Engineer: The target is the lasso peptide biosynthesis B2 protein from Paenibacillus: MTLEMPPEIFVMQKGTPMLQLIYALFLLREKKMNEVIEYSLKHKRLNPNLKKFINVTKKMLSVSNNSLINRHLELGCLKRSQILFYLACRYGVCVTLKVGFWHYYDSHNRKVLSGHAWVELDGEPYFESQSIKKYKVSFEAKN

The starting antibody Fv is: VH: QVQLQQSGAELVRPGTSVKVSCKASGYTSYSNNMEWIKQRPGQGLEWIGVISTYNDYTNYNEKFRVKATLTADKSSSTAYMQLSSLTSDDSAVYFCARIREGYWGQGTLVTVSA VL: DIVMTQAAPSVPVTPGESVSISCRSSKSLQVGKYGKLLFWFLQRPGQSPQVLIYRTTDRESGVPDRFSGSGSGTAFTLRISRVEAEDVGVYYCMQYLEQPYTFGSGTRLEIK

The predicted pose of the binder on its target:
Amino acid sequence: MTLEMPPEIFVMQKGTPMLQLIYALFLLREKKMNEVIEYSLKHKRLNPNLKKFINVTKKMLSVSNNSLINRHLELGCLKRSQILFYLACRYGVCVTLKVGFWHYYDSHNRKVLSGHAWVELDGEPYFESQSIKKYKVSFEAKN
Amino acid sequence: QVQLQQSGAELVRPGTSVKVSCKASGYTSYSNNMEWIKQRPGQGLEWIGVISTYNDYTNYNEKFRVKATLTADKSSSTAYMQLSSLTSDDSAVYFCARIREGYWGQGTLVTVSA
Amino acid sequence: DIVMTQAAPSVPVTPGESVSISCRSSKSLQVGKYGKLLFWFLQRPGQSPQVLIYRTTDRESGVPDRFSGSGSGTAFTLRISRVEAEDVGVYYCMQYLEQPYTFGSGTRLEIK
């Protein structure tokens, strides 16, 4: 049995918000950060639709809580930021993808480096439950 | 810092075409949107349209969809706007801009005179 | 198209005093807590527009803190305290929510 993914254009024009999110998850699952950025910018739409972007990305909570989807995809901050950047490009919404690092010393006085990736919309962290102020930004991409 | 340098002033006759250039220089990680704005003498600002210099996709203010054609040359980091079938109403200063980032070109005066 | 209205074509001011410039949009520029995409520009004579305020309240780098933006929904204000001679020019608001992006008609600041 073969599964055929719908054409990207059809999914983004006619698909439900959940289908669009799931399509993006599968499309980007094997891509590295630079490949996601290049692909997303290559297919960027110019006419923004902020309402649709917000509606589609709201489904991220539903995907995060769905054990079937999580078994097939690892949804860390890096992949989440990549998917948000891709969808922002598809809806013409201006965002900045950022990657940052912060260090601390553990109970054994060893230096531990903690990384995080996120997307900013209107200068505010988008879809983040924790403060990002502690991270020193080492990489950013604007669409 | 990004700098936007536009081509020089144009004096042209009605019914002809003109092509204005806008060269971007300075550091940028990725190619982004270039937008074009019209300002007639002593008057306000009108947004003409946008081109992505990454994929050459365009979107136009419907008012200018027939009048203006936006193109880009990624290898030279230069965006172009061609204005066709010129009339006196097209006499204006035309700006290129990366509005989101706050960069504006110096403007190009186009004067359409019989 | 979203119509941006600046009702006052000019505002006279005495140096050192404060002034407010108003701008209204025909449609809310806000989607939930996002989409406060309202810019203020200053165009001095013979110059390109210069960004003063983006996202309704955020000052562009290098812009003095005597410039402040406020507002939400459909009503927006640029306040200039302690006006200086260098502040002379035309002030435009612009919405960056929906294409075509549209500007107000401008408000000229005049020193009396």
């Amino acid at each position: 049995m073969t599964l055929e993914m719908p054409p990207e254009i059809f999914v983004m024009q006619k698909g439900t918000p959940m289908l669009q999110l799931i399509y993006a998850l599968f499309l980007l699952r094997e891509k590295k950060m630079n490949e996601v950025i290049e692909y997303s910018l290559k297919h960027k739409r110019l006419n923004p639709n902020l309402k649709k972007f917000i509606n589609v990305t709201k489904k991220m909570l539903s995907v995060s809580n769905n054990s079937l989807i999580n078994r097939h995809l690892e949804l860390g901050c890096l992949k989440r930021s990549q998917i948000l950047f891709y969808l922002a490009c598809r809806y013409g919404v201006c965002v900045t993808l950022k990657v940052g690092f912060w260090h601390y010393y553990d109970s054994h006085n060893r230096k531990v480096l903690s990384g995080h990736a996120w997307v900013e919309l209107d200068g505010e962290p988008y879809f983040e439950s924790q403060s990002i102020k502690k991270y020193k930004v080492s990489f950013e991409a604007k669409n | 810092q990004v700098q936007l340098q536009q081509s020089g002033a144009e004096l042209v006759r009605p019914g002809t075409s003109v092509k204005v250039s806008c060269k971007a220089s300075g550091y940028t990680s990725y190619s982004n949107n270039m937008e074009w704005i019209k300002q007639r003498p002593g008057q306000g600002l009108e947004w003409i349209g946008v081109i992505s210099t990454y994929n050459d996709y365009t979107n136009y203010n419907e008012k200018f969809r027939v009048k203006a054609t936006l193109t880009a040359d990624k290898s030279s980091s230069t965006a172009y706007m061609q204005l066709s079938s010129l009339t006196s109403d097209d006499s204006a200063v035309y700006f290129c801009a990366r509005i989101r980032e706050g960069y504006w070109g110096q403007g190009t005066l186009v004067t359409v005179s019989a | 198209d979203i119509v941006m209205t600046q009702a006052a074509p000019s505002v006279p001011v005495t140096p050192g005093e404060s002034v407010s410039i108003s701008c209204r949009s025909s449609k809310s520029l806000q989607v939930g807590k996002y989409g406060k995409l309202l810019f203020w520009f200053l165009q001095r004579p013979g110059q390109s527009p210069q960004v003063l305020i983006y996202r309704t309240t955020d000052r562009e780098s290098g812009v003095p803190d005597r410039f402040s933006g406020s507002g939400s929904g459909t009503a927006f204000t640029l306040r200039i305290s302690r006006v200086e001679a260098e502040d002379v020019g035309v002030y435009y608001c612009m919405q960056y929510l929906e294409q075509p992006y549209t500007f107000g008609s401008g408000t000229r600041l005049e020193i009396k």

Where do they meet?

Analyst: On the heavy chain (HC), CDR-H1 rests on target Ile37, Leu41 and Ala141, CDR-H2 covers Lys42 and Leu46, and CDR-H3 reaches Cys94. On the light chain (LC), CDR-L1 spans Leu50, Ile54 and the Asp122 loop, while CDR-L3 meets Asn47 and Pro48. Numbering is sequential along each chain, and residues without HC or LC are the target's. All structures and outcomes here are predictions, and real binding may differ.

Engineer: Do HC serine 31 to asparagine and LC tyrosine 34 to tryptophan improve or worsen binding?

Analyst: They improve predicted binding, making this the incumbent, the design later rounds build on. LC Trp34 keeps the tyrosine's contacts with Ile54, Leu121 and Tyr126 and adds Asp122 and Glu124. Neither residue at HC 31 makes steady contact, so the larger ring plausibly helps, though the pairing leaves credit uncertain.

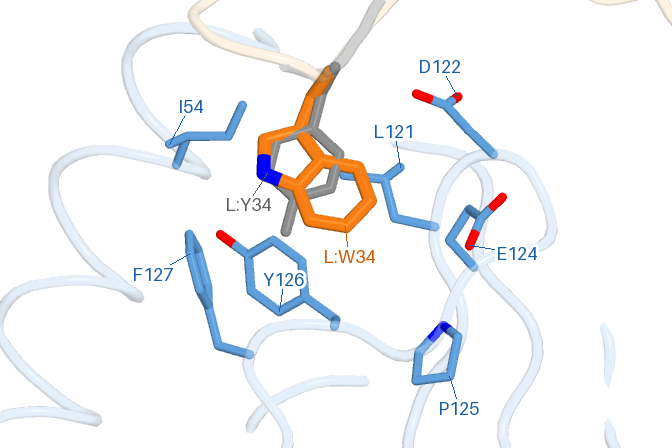
LC tyrosine 34 to tryptophan near Ile54, Leu121 and Tyr126, with the old side chain gray, the new orange and target residues blue. These views use one predicted model apiece and draw its polar contacts as dashes; the text follows the consensus of the predictions, so the two can differ.

Engineer: True or false: HC tyrosine 30 to glutamate with HC asparagine 55 to serine weakens binding.

Analyst: True, it is predicted to be far weaker. HC Ser55 loses the hydrogen bond to the Lys42 backbone, perhaps being too short, and HC Tyr57 leaves Leu46. HC 30 only grazes the target either way.

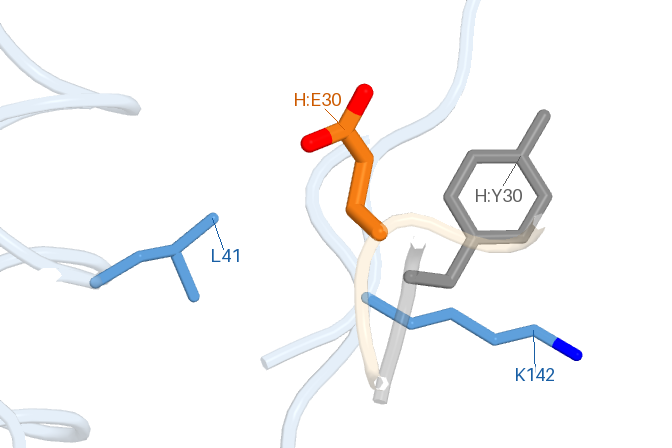
HC tyrosine 30 to glutamate near Leu41 and Lys142.

Engineer: Classify the effect of HC asparagine 33 to glutamate with LC arginine 55 to glutamine.

Analyst: Predicted binding is greatly decreased. HC Asn33 brushes Lys44 and Leu46, and LC Arg55 lies against Asp122. Removing a positive charge beside that acid may hurt, but the variant cannot be placed reliably.

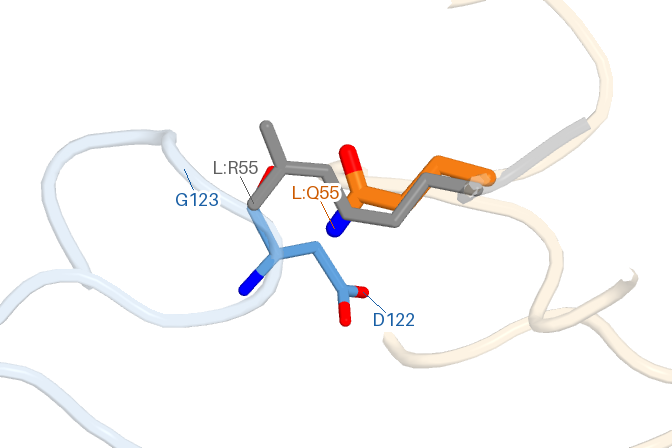
LC arginine 55 to glutamine, overlaid on the incumbent's pose near Asp122 and Gly123.

Engineer: Could HC serine 52 to lysine with LC glycine 35 to arginine weaken the interaction?

Analyst: Yes, a large loss is expected. HC Ser52 skims Leu46, and the LC Gly35 backbone hydrogen-bonds to Asp122. Long cationic replacements might crowd these spots, though no dependable structure confirms it.

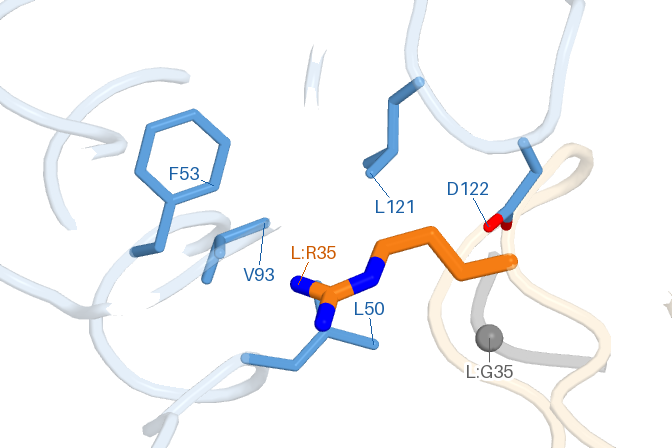
LC glycine 35 to arginine, overlaid on the incumbent's pose near Leu50, Leu121 and Asp122.

Engineer: Would HC serine 52 to asparagine with HC tyrosine 57 to leucine disrupt binding?

Analyst: Yes, modelled binding falls. HC Leu57 touches Leu46 as the tyrosine does, and HC 52 stays marginal, so the contacts leave this unexplained.

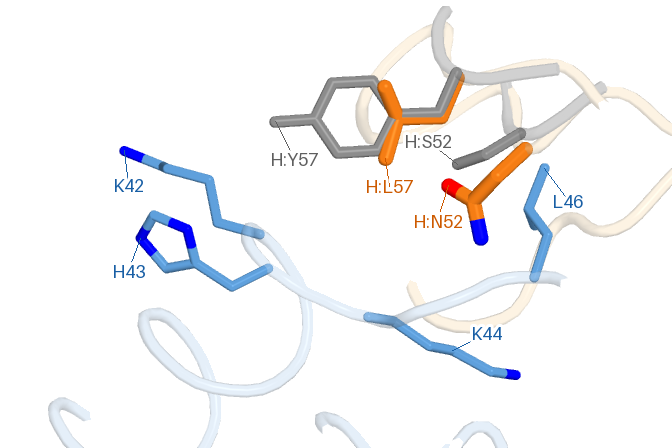
HC tyrosine 57 to leucine and HC serine 52 to asparagine near Lys44 and Leu46.

Engineer: Do HC tyrosine 54 to tryptophan and LC leucine 97 to arginine help or hurt?

Analyst: They worsen predicted binding. Either ring at HC 54 covers Leu41 and Lys42, but LC Arg97 gives up Leu50 and merely grazes Pro48. Losing that hydrophobic contact is a plausible cause.

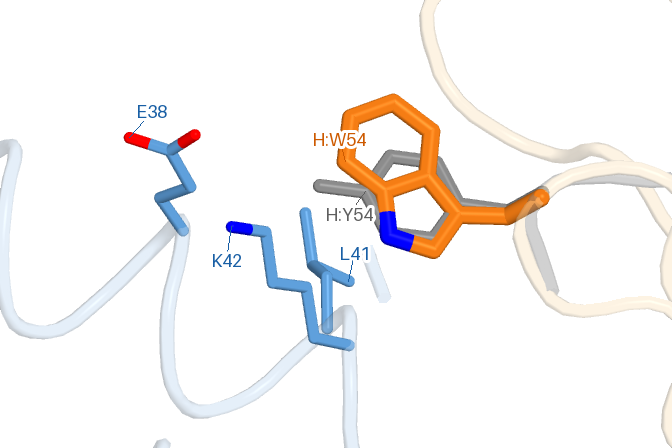
HC tyrosine 54 to tryptophan near Glu38, Leu41 and Lys42.

Engineer: True or false: HC asparagine 59 to phenylalanine with LC arginine 55 to serine makes a weaker binder.

Analyst: True, far weaker in the prediction. The original residues contact Leu46 and Asp122 respectively. The variant's placement is too uncertain to show what replaces those contacts.

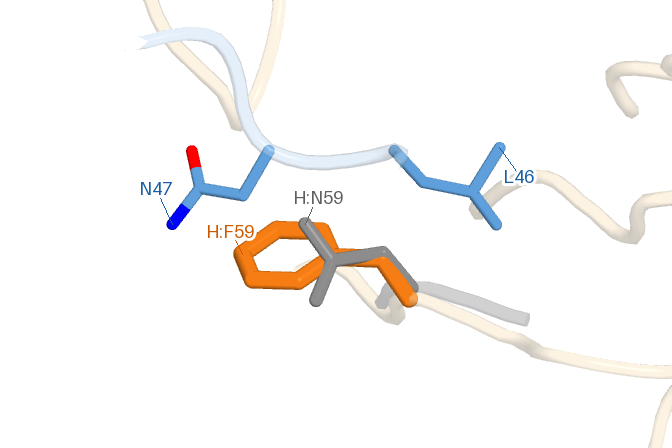
HC asparagine 59 to phenylalanine near Leu46 and Asn47.

Engineer: With LC leucine 97 to phenylalanine and LC glutamine 99 to asparagine, is binding increased, decreased or unchanged?

Analyst: Increased, as computed, and both edits join the incumbent. LC Phe97 retains Leu50. LC Asn99 keeps Asn47 and the hydrogen bond to the Leu46 backbone, while LC Tyr101 takes over Pro48. A larger hydrophobe and shorter amide may fit better together.

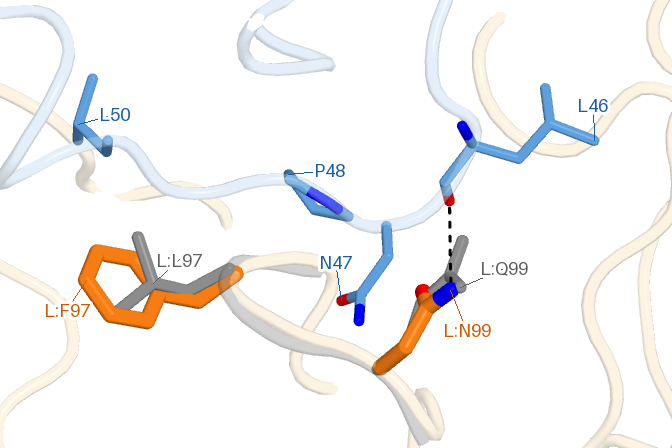
LC glutamine 99 to asparagine and LC leucine 97 to phenylalanine near Asn47, Pro48 and Leu50.

Engineer: Could HC asparagine 59 to isoleucine with LC arginine 55 to tyrosine weaken binding?

Analyst: Yes, the predicted drop is large. HC 59 goes from brushing Leu46 and Asn47 to resting on Arg45, and LC Tyr55 keeps Asp122 and adds Gly123. However, LC Phe97 loses Leu50 and LC Asn99 loses Asn47. These losses and the missing charge may outweigh the gains.

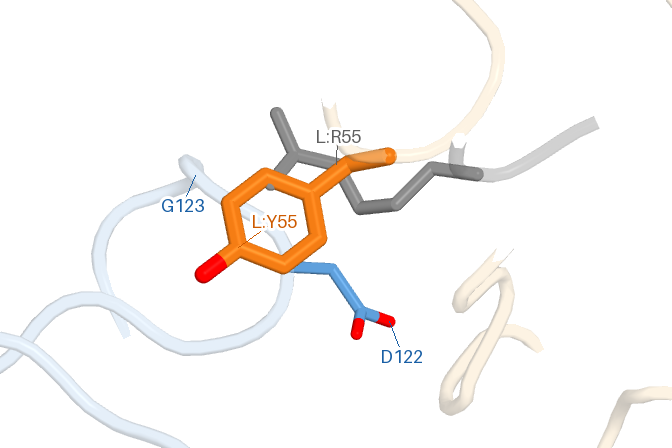
LC arginine 55 to tyrosine near Asp122 and Gly123.

Engineer: Would HC asparagine 33 to glutamine with LC glycine 35 to lysine disrupt binding?

Analyst: Yes, severely, as modelled. Yet HC Gln33 sits more firmly on Leu46, LC Lys35 keeps the backbone bond to Asp122, and LC Lys36 gains a salt bridge with Glu124. The contacts do not explain this round.

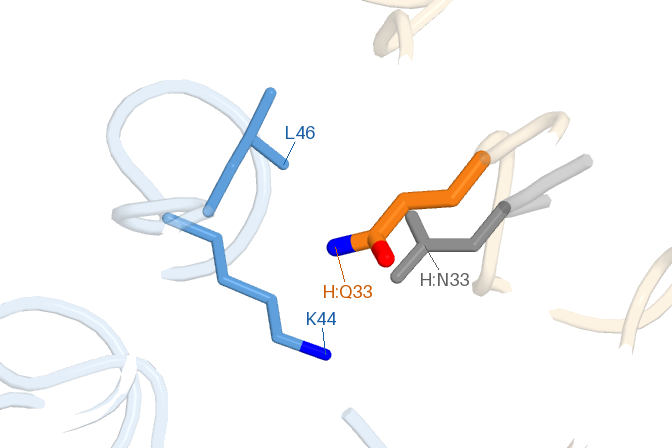
HC asparagine 33 to glutamine near Lys44 and Leu46.

Engineer: Does HC asparagine 59 to threonine improve or worsen binding?

Analyst: It worsens predicted binding. Threonine firms up a glancing contact with Leu46, but LC Asn99 switches its hydrogen bond from the Leu46 backbone to Asn47, possibly a poor trade.

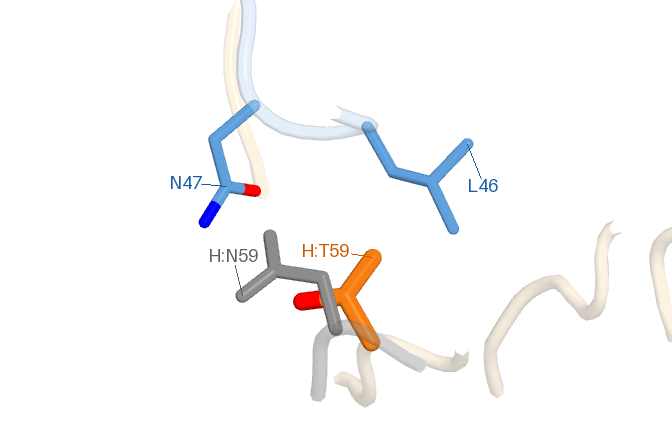
HC asparagine 59 to threonine near Leu46 and Asn47.

Engineer: True or false: HC asparagine 31 to glutamate with HC tyrosine 54 to phenylalanine weakens binding.

Analyst: False; computed binding barely shifts, and the incumbent stays. HC Asn31 by now hydrogen-bonds to the Asn143 backbone, which glutamate does not, and HC Phe54 keeps Leu41 but drops Lys42. Those lost contacts seem dispensable here.

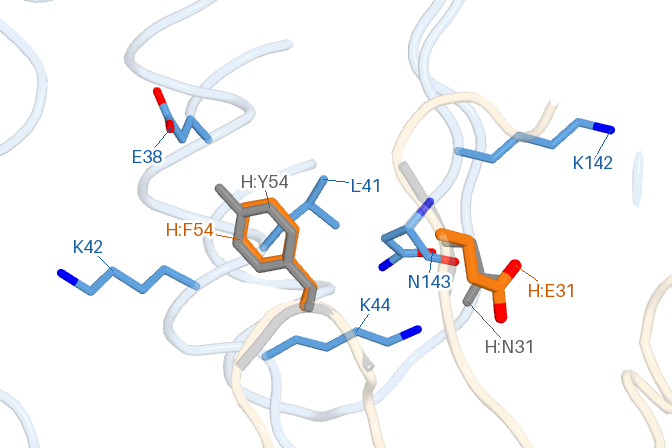
HC tyrosine 54 to phenylalanine and HC asparagine 31 to glutamate near Leu41, Lys42 and Asn143.

Engineer: Classify the effect of HC valine 50 to methionine with LC glycine 35 to lysine.

Analyst: Expected binding is sharply decreased. HC Val50 sits against Leu46, and LC Gly35 bonds to Asp122. Extra bulk at either could be responsible, but the variant has no trustworthy placement.

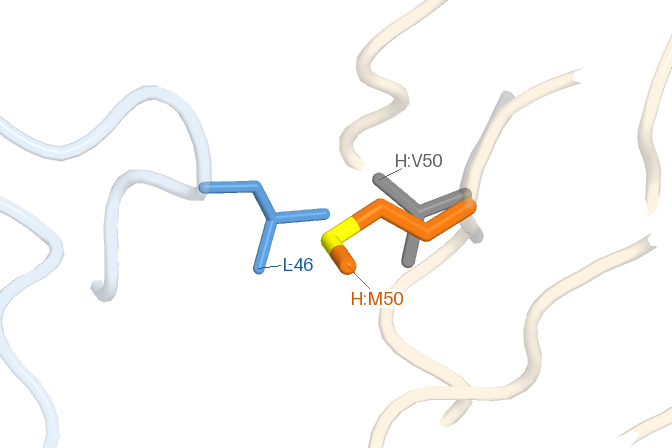
HC valine 50 to methionine near Leu46.

Engineer: Could HC serine 52 to aspartate weaken the interaction?

Analyst: Unlikely; it is predicted to strengthen it, and this becomes the incumbent. Aspartate keeps the Leu46 contact and adds a salt bridge with Lys44, the likely source of the gain. HC Tyr30 also picks up Phe139 and Ala141, and HC Asn31 forms a backbone-to-backbone hydrogen bond with Lys142.

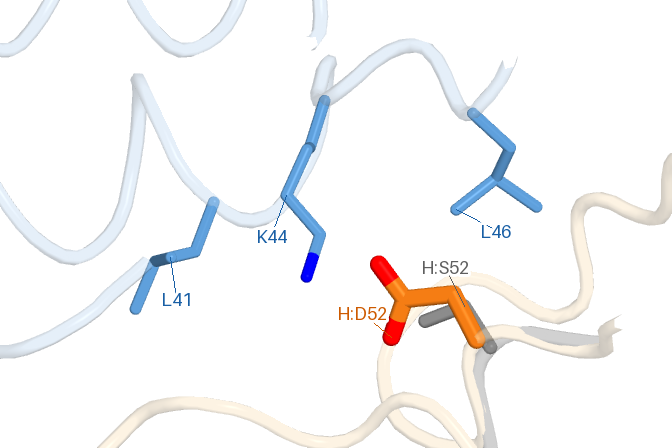
HC serine 52 to aspartate near Leu41, Lys44 and Leu46.

Engineer: Would LC valine 31 to aspartate disrupt binding?

Analyst: Yes, modelled binding falls steeply. Valine nestles against Leu50, Lys51 and Ile54. The variant's position is unresolved, but a carboxylate probably pays heavily to shed water on this mostly nonpolar helix face.

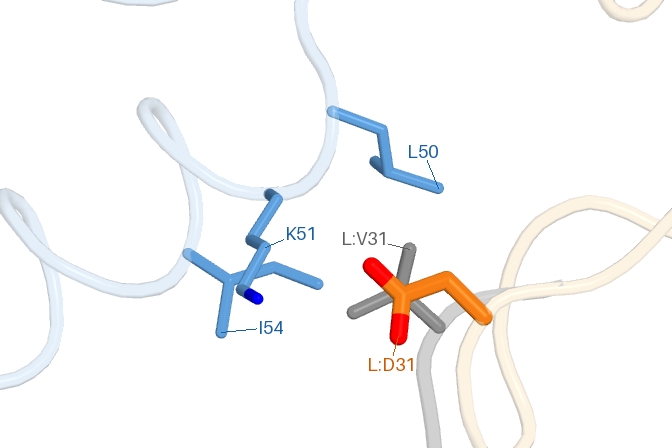
LC valine 31 to aspartate near Leu50, Lys51 and Ile54.

Engineer: Does LC asparagine 99 to serine improve or worsen binding?

Analyst: Neither; the prediction looks neutral, so the incumbent stands. Serine loosens the contact with Asn47, while HC Asn59 gains a hydrogen bond to the Leu46 backbone, perhaps compensating.

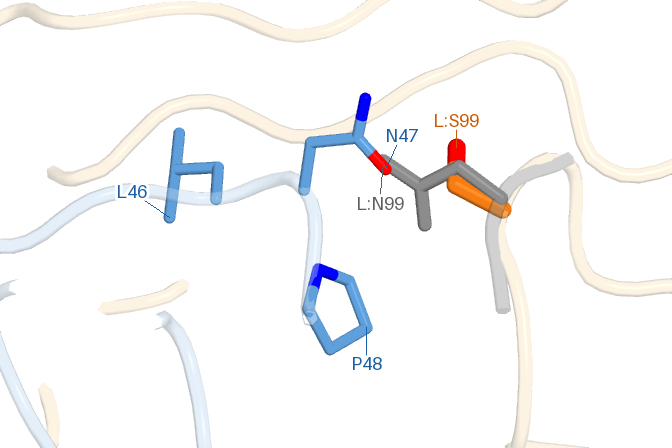
LC asparagine 99 to serine near Leu46, Asn47 and Pro48.

Engineer: True or false: HC asparagine 55 to isoleucine with LC glycine 35 to glutamate weakens binding.

Analyst: True, it is expected to be much weaker. HC Asn55 hydrogen-bonds to the backbones of Leu41, Lys42 and Lys44, which an isoleucine side chain cannot do, and LC Glu35 might repel Asp122. Without a reliable structure, both remain inferences.

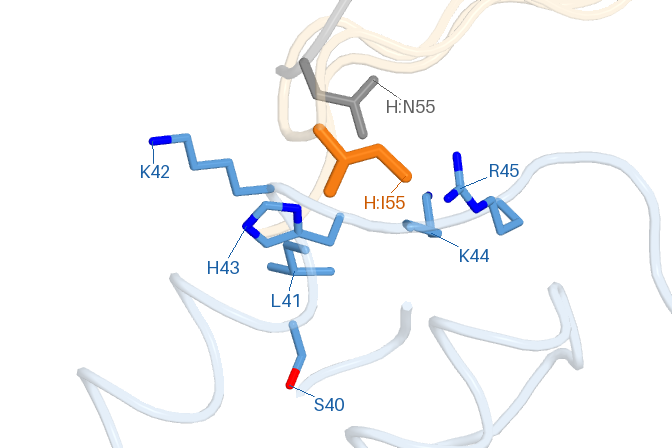
HC asparagine 55 to isoleucine, overlaid on the incumbent's pose near Leu41, Lys42 and Lys44.

Engineer: Which design is best overall?

Analyst: The one with HC Asn31 and Asp52 and LC Trp34, Phe97 and Asn99. It has a confidently modelled interface and far better predicted binding than the start: VH: QVQLQQSGAELVRPGTSVKVSCKASGYTSYNNNMEWIKQRPGQGLEWIGVIDTYNDYTNYNEKFRVKATLTADKSSSTAYMQLSSLTSDDSAVYFCARIREGYWGQGTLVTVSA VL: DIVMTQAAPSVPVTPGESVSISCRSSKSLQVGKWGKLLFWFLQRPGQSPQVLIYRTTDRESGVPDRFSGSGSGTAFTLRISRVEAEDVGVYYCMQYFENPYTFGSGTRLEIK

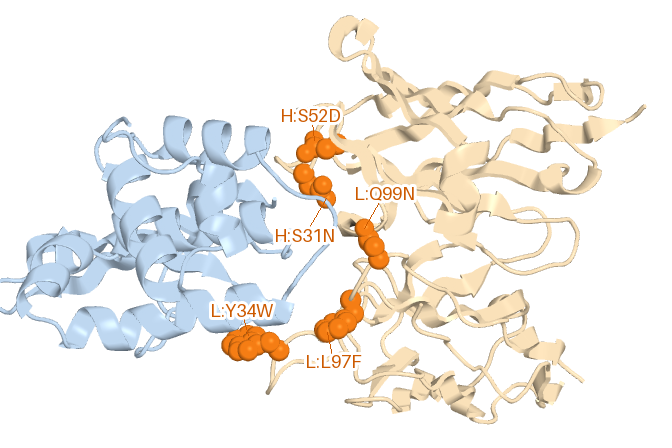
The final complex, with the target pale blue, the binder pale orange and changed side chains as orange spheres.

Engineer: What does this target want from a binder?

Analyst: The predictions favor nonpolar cover for the Leu50 and Ile54 helix, with valine at LC 31, a large aromatic at LC 34 and probably a hydrophobe at LC 97. Around Lys44, they favor a short acid at HC 52 and a backbone-bonding amide at HC 55. HC Val50 covers Leu46, aromatics at HC 30 and 54 cover Leu41, and HC Arg100, never edited, bonds to Val95 and Asn143. HC 31 and LC 99 appear more tolerant.

They disfavor aspartate at LC 31 and threonine at HC 59. They also favor keeping LC Gly35 and LC Arg55 beside Asp122: every replacement fares far worse, although always alongside a second edit.